The target was a substrate-binding protein of the LysR family of transcriptional regulators, from Bifidobacterium; the sequence used may represent a single domain. Its binding site comprised an exposed strand together with the surrounding helices, strands and loops.

Target sequence: MPDDRSSIDDIIAHLGEAVDVISTAFDADYWRGVCGMLPLGDEPLCVAVPRDHALSRRGTITLADLAGTRIRLMRRGHGGNDRARELLERMPSIDLVDIDHYDLSTFNDCAQAGDLLISKPMWANVHPQLVNVPVDWGERVSLSYGLLYPLRPQPQVCAFVGRIGRLAGATDADYLDRNAL

Starting 75-residue minibinder: MEEEEEFEKLFKNKKVRLVFIDPDDKDYIIVEISVLTAAQIYIELLEEYKEDGDGDRFDKSAIEAFKELLKEEKK

A model of the two together, with the target as the first chain:
């Protein structure tokens, strides 16, 4: 069983055994072939900017605008942040700082240091001193939000996921790696 | 309407073990709850999240809502 320090990878390992459905943000390509996925929303990656930082007033930030900045983001191998990291690593003079998780201390530390933080629109109100600004990545860099379920789900799991999908207006084409819904 | 009635009849007494987690946060909960109640509450929370767009973290709000439901189901 996962403990309170488990990553989503550890919880996914118990999918179909100890757990039936996971409600989470996810990178669909990362889980292809591992579980079924029902995307219910989209979370384009953005940057949280200290309110007194020059970039906080921008309507959109480009990759070029980030040159010379210090940016905090999840360490490599953690969910859908890896693509953003790849793009940022191509840029000159960006100082990337690894974090292990997103909790209140993470946001506090970022704000106090005056660093930028890779973030999501759903976190717009987590910290009063940080402002989310959209990033033009030059390509789609986002997470899906929704449900992960076993490749061969039990009938009640199929029913739950299917009902959420129908109520949310999903069509059959929206389900990824679906086998029996 | 008829799908809703069929769903209620088939799954009235069935439960699912549902996990709420942000992949970048170690805080999570596993909830075993009736299929019917879980589906209704989940979709209501999702609709509120989409309407607001900048509310509290969805997964944490969902965790609190489902914890309260589990307390009431024990009655």
């Amino acid at each position: 069983m996962p403990d309170d320090r488990s990553s989503i990878d550890d919880i996914i390992a118990h999918l179909g055994e100890a757990v039936d459905v996971i409600s989470t943000a996810f990178d669909a390509d990362y889980w292809r072939g591992v579980c079924g996925m029902l995307p219910l929303g989209d979370e384009p990656l953005c940057v949280a900017v200290p309110r007194d930082h020059a970039l906080s007033r921008r309507g959109t930030i480009t990759l070029a605008d980030l040159a010379g900045t210090r940016i905090r983001l999840m360490r490599r191998g953690h969910g859908g942040n890896d693509r953003a990291r790849e793009l940022l690593e191509r840029m000159p003079s960006i100082d990337l700082v690894d974090i292990d998780h997103y909790d209140l201390s993470t946001f506090n530390d970022c704000a106090q240091a005056g660093d930028l933080l890779i973030s999501k629109p759903m976190w717009a109100n987590v910290h009063p001193q940080l402002v989310n600004v959209p990033v033009d990545w030059g390509e789609r860099v986002s997470l899906s939000y929704g449900l992960l379920y076993p490749l061969r789900p039990q009938p009640q799991v199929c029913a739950f996921v299917g009902r959420i999908g129908r109520l949310a207006g999903a069509t059959d084409a929206d389900y990824l790696d679906r086998n029996a819904l | 309407m008829e799908e809703e009635e069929e769903f209620e009849k088939l799954f009235k007494n069935k439960k699912v073990r549902l996990v709420f987690i942000d992949p970048d946060d170690k805080d999570y909960i596993i909830v075993e709850i009736s299929v019917l109640t879980a589906a209704q509450i989940y979709i209501e929370l999702l609709e509120e999240y989409k309407e607001d767009g900048d509310g509290d973290r969805f997964d944490k709000s969902a965790i609190e809502a489902f914890k309260e439901l589990l307390k009431e189901e024990k009655k």

All structures and binding outcomes described here were computed, not measured. In the starting model, the binder's first strand paired with target residues D20 to S23, while its first two helices covered the target helix bearing Q156, A159, F160 and R163. Each trial was compared with the parent sequence, meaning the best design up to that point.

## Trial 1: D22->H

The loop swap D22->H was classified as affinity-neutral in the prediction and was not retained. Binder D22 had formed a salt bridge with target K120, whereas histidine only grazed target V126. Binder P23 gained contacts with target D103, F107 and W123, so the salt bridge was probably either dispensable or compensated for.

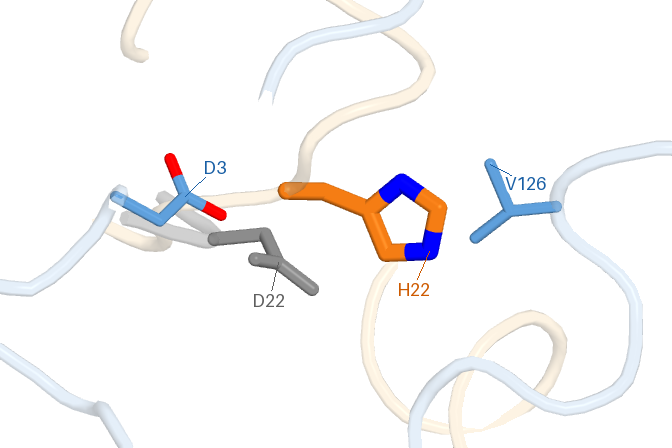
D22->H near target D3 and V126, with the old side chain in gray, the new one in orange and target residues in blue. Dashes in these pictures mark polar contacts in a single prediction; the discussion ignores those that don't recur across predictions.

## Trial 2: D24->H

Predicted binding by the D24->H variant resembled that of the parent sequence, which was kept. Both loop residues lay against target M74 and Y102. Histidine exchanged a backbone hydrogen bond with target Y102 for a hydrogen bond to target N81, apparently an even trade.

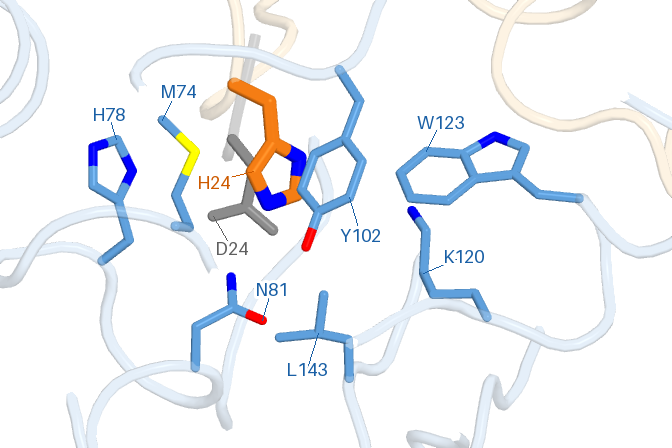
D24->H among target residues including M74, N81 and Y102.

## Trial 3: D25->M

Against the target, the modelled D25->M variant performed on par with the parent sequence and was set aside. The loop aspartate had only brushed target Y102, and methionine found no lasting partner. Added hydrophobicity presumably offered little without a surface to bury it against.

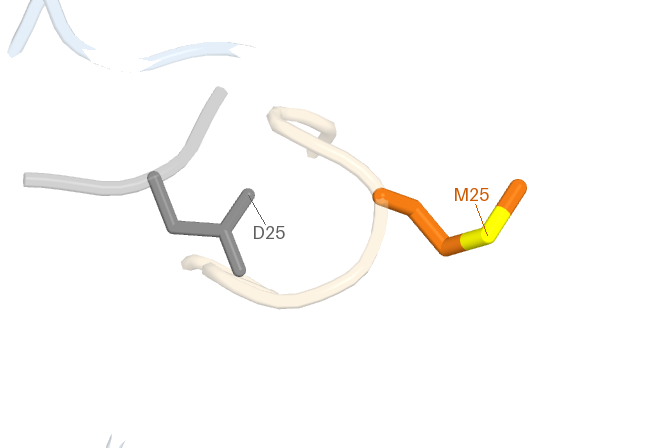
D25->M, with no target residue close enough to be drawn.

## Trial 4: D22->N and R57->Y

Together, D22->N and R57->Y appeared inconsequential for predicted binding and were not kept. The binder's loop lost its salt bridge to target K120, and position 57 in its third helix lost contact with target W123 and V126. Neither replacement engaged the target steadily, suggesting that the original contacts contributed little.

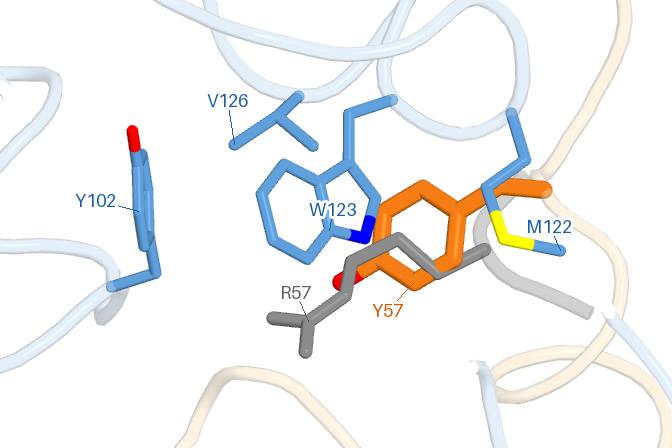
R57->Y beside target Y102, M122, W123 and V126.

## Trial 5: R17->Y and I21->A

Were R17->Y and I21->A adopted, the target was expected to be held far more weakly, so the parent sequence stood. In the first strand, binder R17 had formed a salt bridge with target D20 and hydrogen bonds to the backbone of target E17 and A18. Binder I21 had rested against target I8 and I11. The variant could not be placed reliably; losing the charge, the hydrophobic bulk or both may have been responsible.

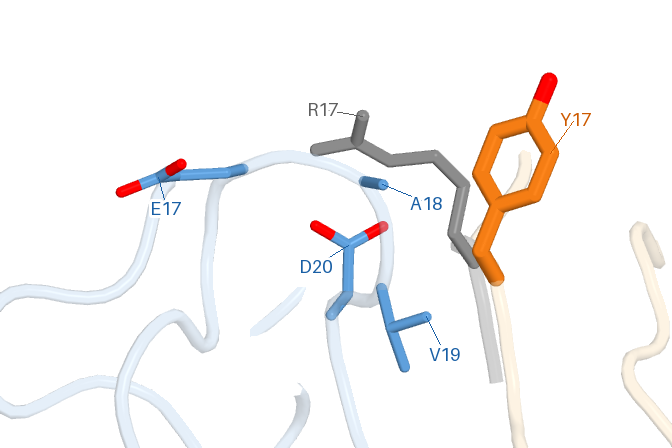
R17->Y beside target E17, A18, V19 and D20.

## Trial 6: L18->F and F20->Y

The combination of L18->F and F20->Y was classified computationally as affinity-reducing and was dropped. These first-strand residues had contacted the target at V21 and F160, and at S23, respectively. Larger side chains may have crowded the paired strands, but the variant's binding mode was uncertain and neither swap was tested alone.

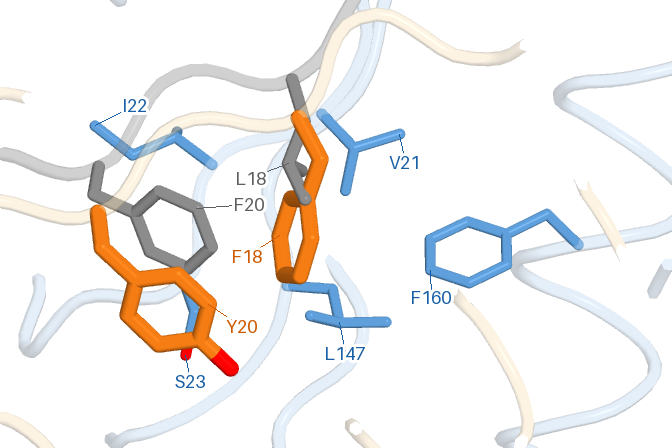
L18->F and F20->Y with target V21, I22, S23, L147 and F160.

## Trial 7: V16->E

Predicted binding by the V16->E variant trailed far behind that of the parent sequence, and valine was kept. This first-strand residue had nestled against target Q156, V157 and F160. No dependable arrangement emerged for the variant, plausibly because burying a carboxylate in this largely nonpolar patch was costly.

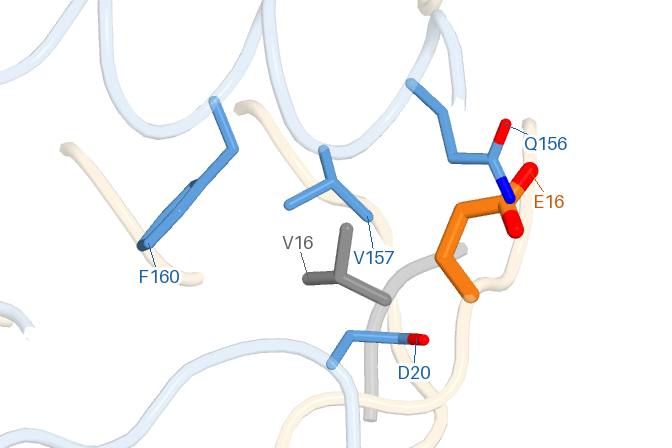
V16->E with target D20, Q156, V157 and F160.

## Trial 8: D59->R

Against the target, the modelled D59->R variant performed better than the parent sequence and replaced it. In the binder's third helix, aspartate had skimmed target Y145, while arginine made no persistent contact. Elsewhere, binder P23 gained target D103 and F107, and binder I21 traded packing against target I8 for T24, but other contacts were lost. These shifts did not clearly explain the gain.

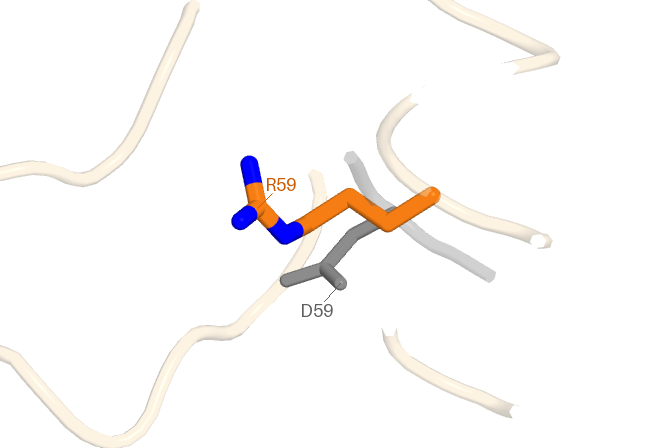
D59->R, with no target residue near enough to be shown.

## Trial 9: F20->N

F20->N appeared detrimental to predicted binding and was not retained. The first-strand phenylalanine had lain against target S23, to which asparagine instead formed a hydrogen bond; binder P23 also lost target D103 and F107. The new bond probably did not repay the loss of aromatic packing, since polar groups must shed water to pair.

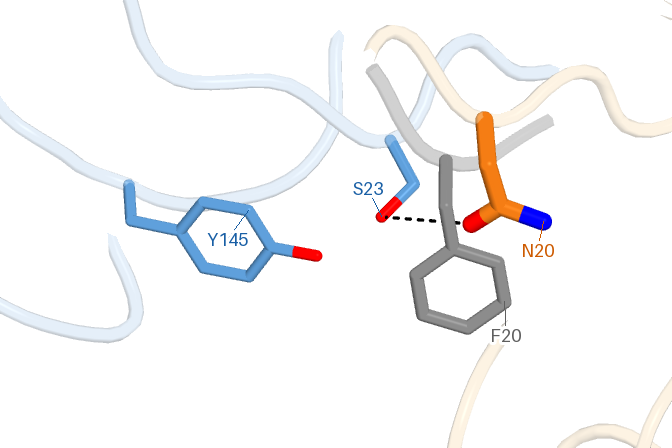
F20->N beside target S23 and Y145.

## Trial 10: D27->N

With D27->N adopted, the target was predicted to be held more tightly, and the swap joined D59->R in the parent sequence. This loop position moved from a glancing contact with target R5 to one with target S7. Binder I43 regained target A168, while binder I21 lost its backbone hydrogen bond with target S23. Removing a negative charge near the target's acidic amino-terminal region may have helped, although the contacts offered no clear cause.

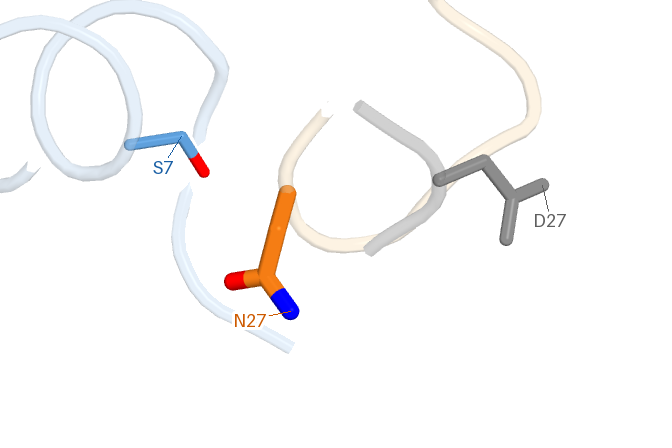
D27->N near target S7.

## Trial 11: L10->I and F11->L

The pair L10->I and F11->L was classified as strongly affinity-reducing in the prediction and was discarded. In the first helix, binder F11 had covered target P155, Q156 and A159. Leucine scarcely reached A159, although binder I10 took up the contacts with P155 and Q156. The salt bridge from binder E4 to target R163 also disappeared, as did the contact of binder V16 with target V157, suggesting that the swaps together unsettled this region.

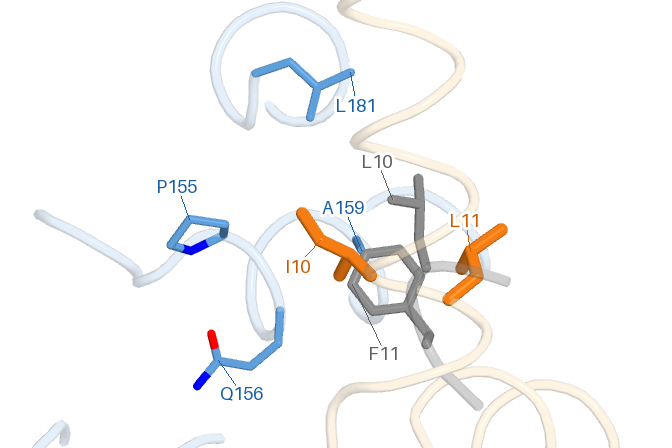
L10->I and F11->L with target P155, Q156, A159 and L181.

## Trial 12: Y49->H

Computed binding by the Y49->H variant fell far short of that of the parent sequence, which was kept. From the second helix, binder Y49 had hydrogen-bonded to target E43 and the backbone of target M122 while lying against target P121, M122 and Y145. Histidine sustained none of these contacts, probably because it could not place a polar group as far out.

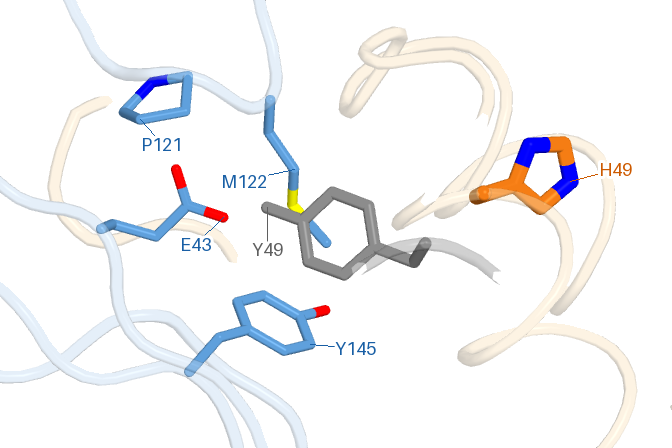
Y49->H with target E43, P121, M122 and Y145.

## Trial 13: Y49->F

Against the target, the modelled Y49->F variant performed far worse than the parent sequence and was not carried forward. Phenylalanine still met target M122 and Y145 but could not hydrogen-bond to target E43 or the M122 backbone. Because the side chains differ only by a hydroxyl, this pointed to that group as essential to the tyrosine's contribution, consistent with the histidine result.

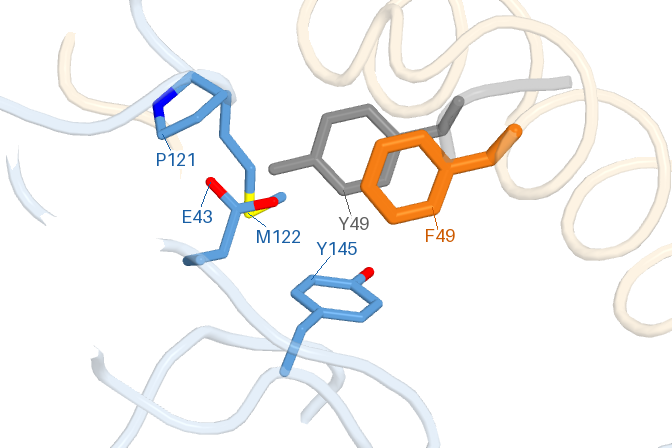
Y49->F with target E43, P121, M122 and Y145.

## Trial 14: F11->R

F11->R appeared highly detrimental to predicted binding, and phenylalanine stayed. Arginine made no stable contact where the first-helix ring had covered target P155, Q156 and A159, and binder V16 lost target V157. A flexible, charged side chain seemed poorly suited to this mostly nonpolar surface.

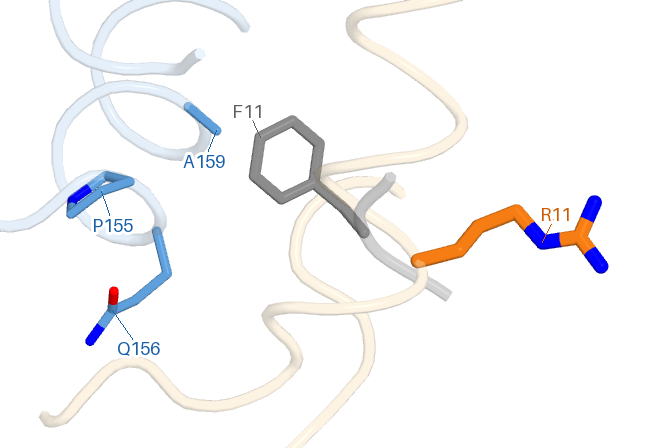
F11->R beside target P155, Q156 and A159.

## Trial 15: L18->I and D24->L

With L18->I and D24->L adopted, the target was expected to be held more tightly, and both entered the parent sequence. In the binder's first strand, isoleucine kept target V21 but lost target I22. In the loop, binder D24 had by then only grazed target L104, whereas leucine settled against target Y102, D103, F107, W123 and V126.

Binder P23 gave up its contacts with target D103, L104 and F107, while binder I21 regained backbone pairing with target S23. Burial of leucine in an aromatic-rich patch was a plausible source of the gain, but neither swap was isolated.

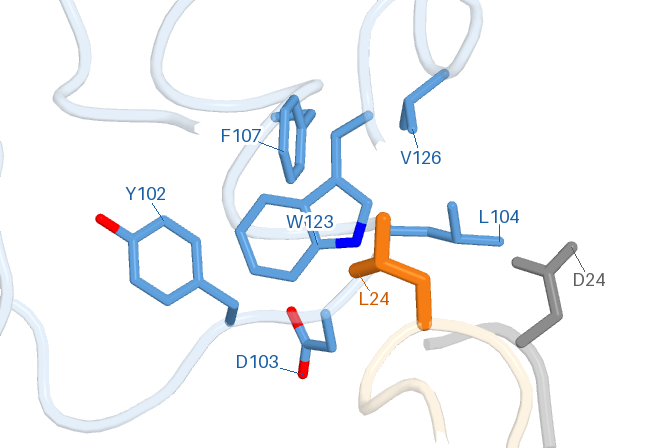
D24->L among target Y102, D103, L104, F107, W123 and V126.

## Trial 16: F11->L

The single swap F11->L was classified computationally as affinity-reducing and was not kept. Leucine in the first helix retained target A159 but lost target P155 and Q156, and binder Y49 lost its hydrogen bond to the target M122 backbone. Hydrophobicity alone thus seemed insufficient at binder position 11, where the broader ring covered more of the target helix.

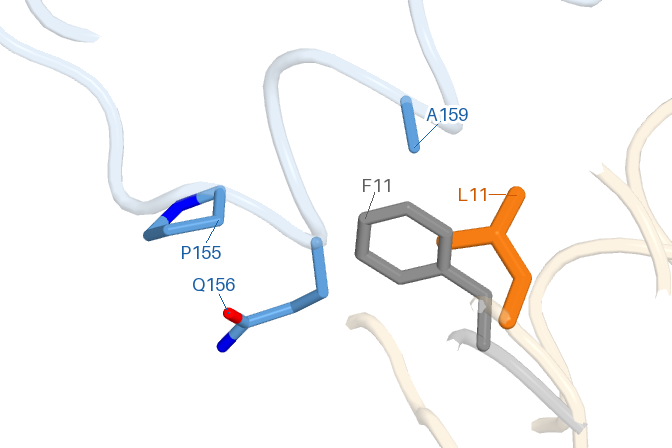
F11->L beside target P155, Q156 and A159.

## Trial 17: F7->L and R17->K

Jointly, F7->L and R17->K appeared detrimental to predicted binding and were dropped. In the first helix, binder F7 had lain against target A159 and R163; leucine met target L181 instead. Lysine preserved the strand's backbone pairing but lost the salt bridge to target D20 and the hydrogen bonds to target E17 and A18, perhaps for lack of arginine's branched array of donors. Either swap could have caused the decline.

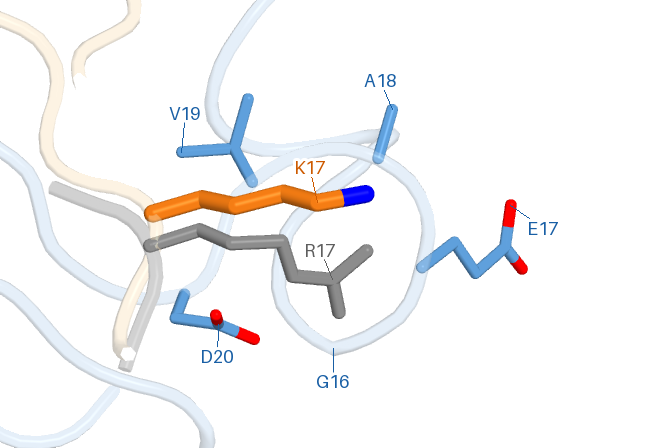
R17->K with target G16, E17, A18, V19 and D20.

## Final design and target preferences

The best design came from trial 15 and carried L18->I, D24->L, D27->N and D59->R. It was predicted to bind far better than the starting design, and its interface was modelled with confidence.

Final sequence: MEEEEEFEKLFKNKKVRIVFIDPLDKNYIIVEISVLTAAQIYIELLEEYKEDGDGDRFRKSAIEAFKELLKEEKK

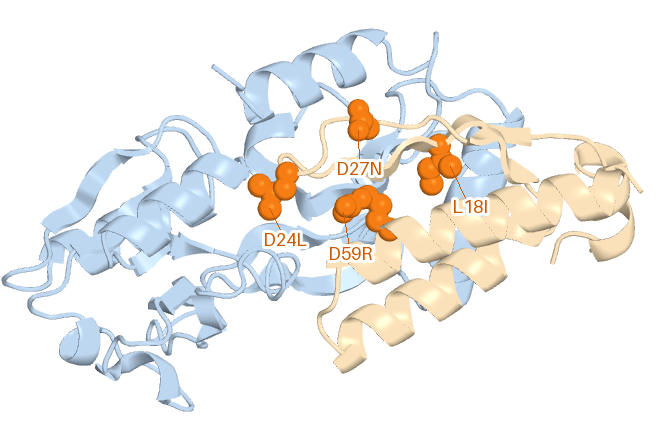
The final complex, with the target in pale blue, the binder in pale orange and the side chains changed by L18->I, D24->L, D27->N and D59->R as orange spheres.

Overall, the predictions favored a binder strand paired with target D20 to S23 and flanked by well-fitted side chains. Single swaps gave the clearest evidence on the binder: aromatic F11 over target P155 to A159, nonpolar V16 against target V157 and F160, aromatic F20 against target S23, and Y49 with its hydroxyl reaching target E43 and the M122 backbone.

Paired swaps gave more tentative support to binder F7, R17 opposite target D20, aliphatic I18 and I21 along the strand, and L24 against target F107 and W123. Replacing the peripheral aspartates at binder positions 27 and 59 was also favored, for uncertain reasons, whereas the swaps tried at 22, 25 and 57 made little difference.

The predictions argued against charge at binder positions 11 and 16, smaller replacements for the rings at 11 and 20, simultaneous enlargement of 18 and 20, and loss of the tyrosine hydroxyl at 49.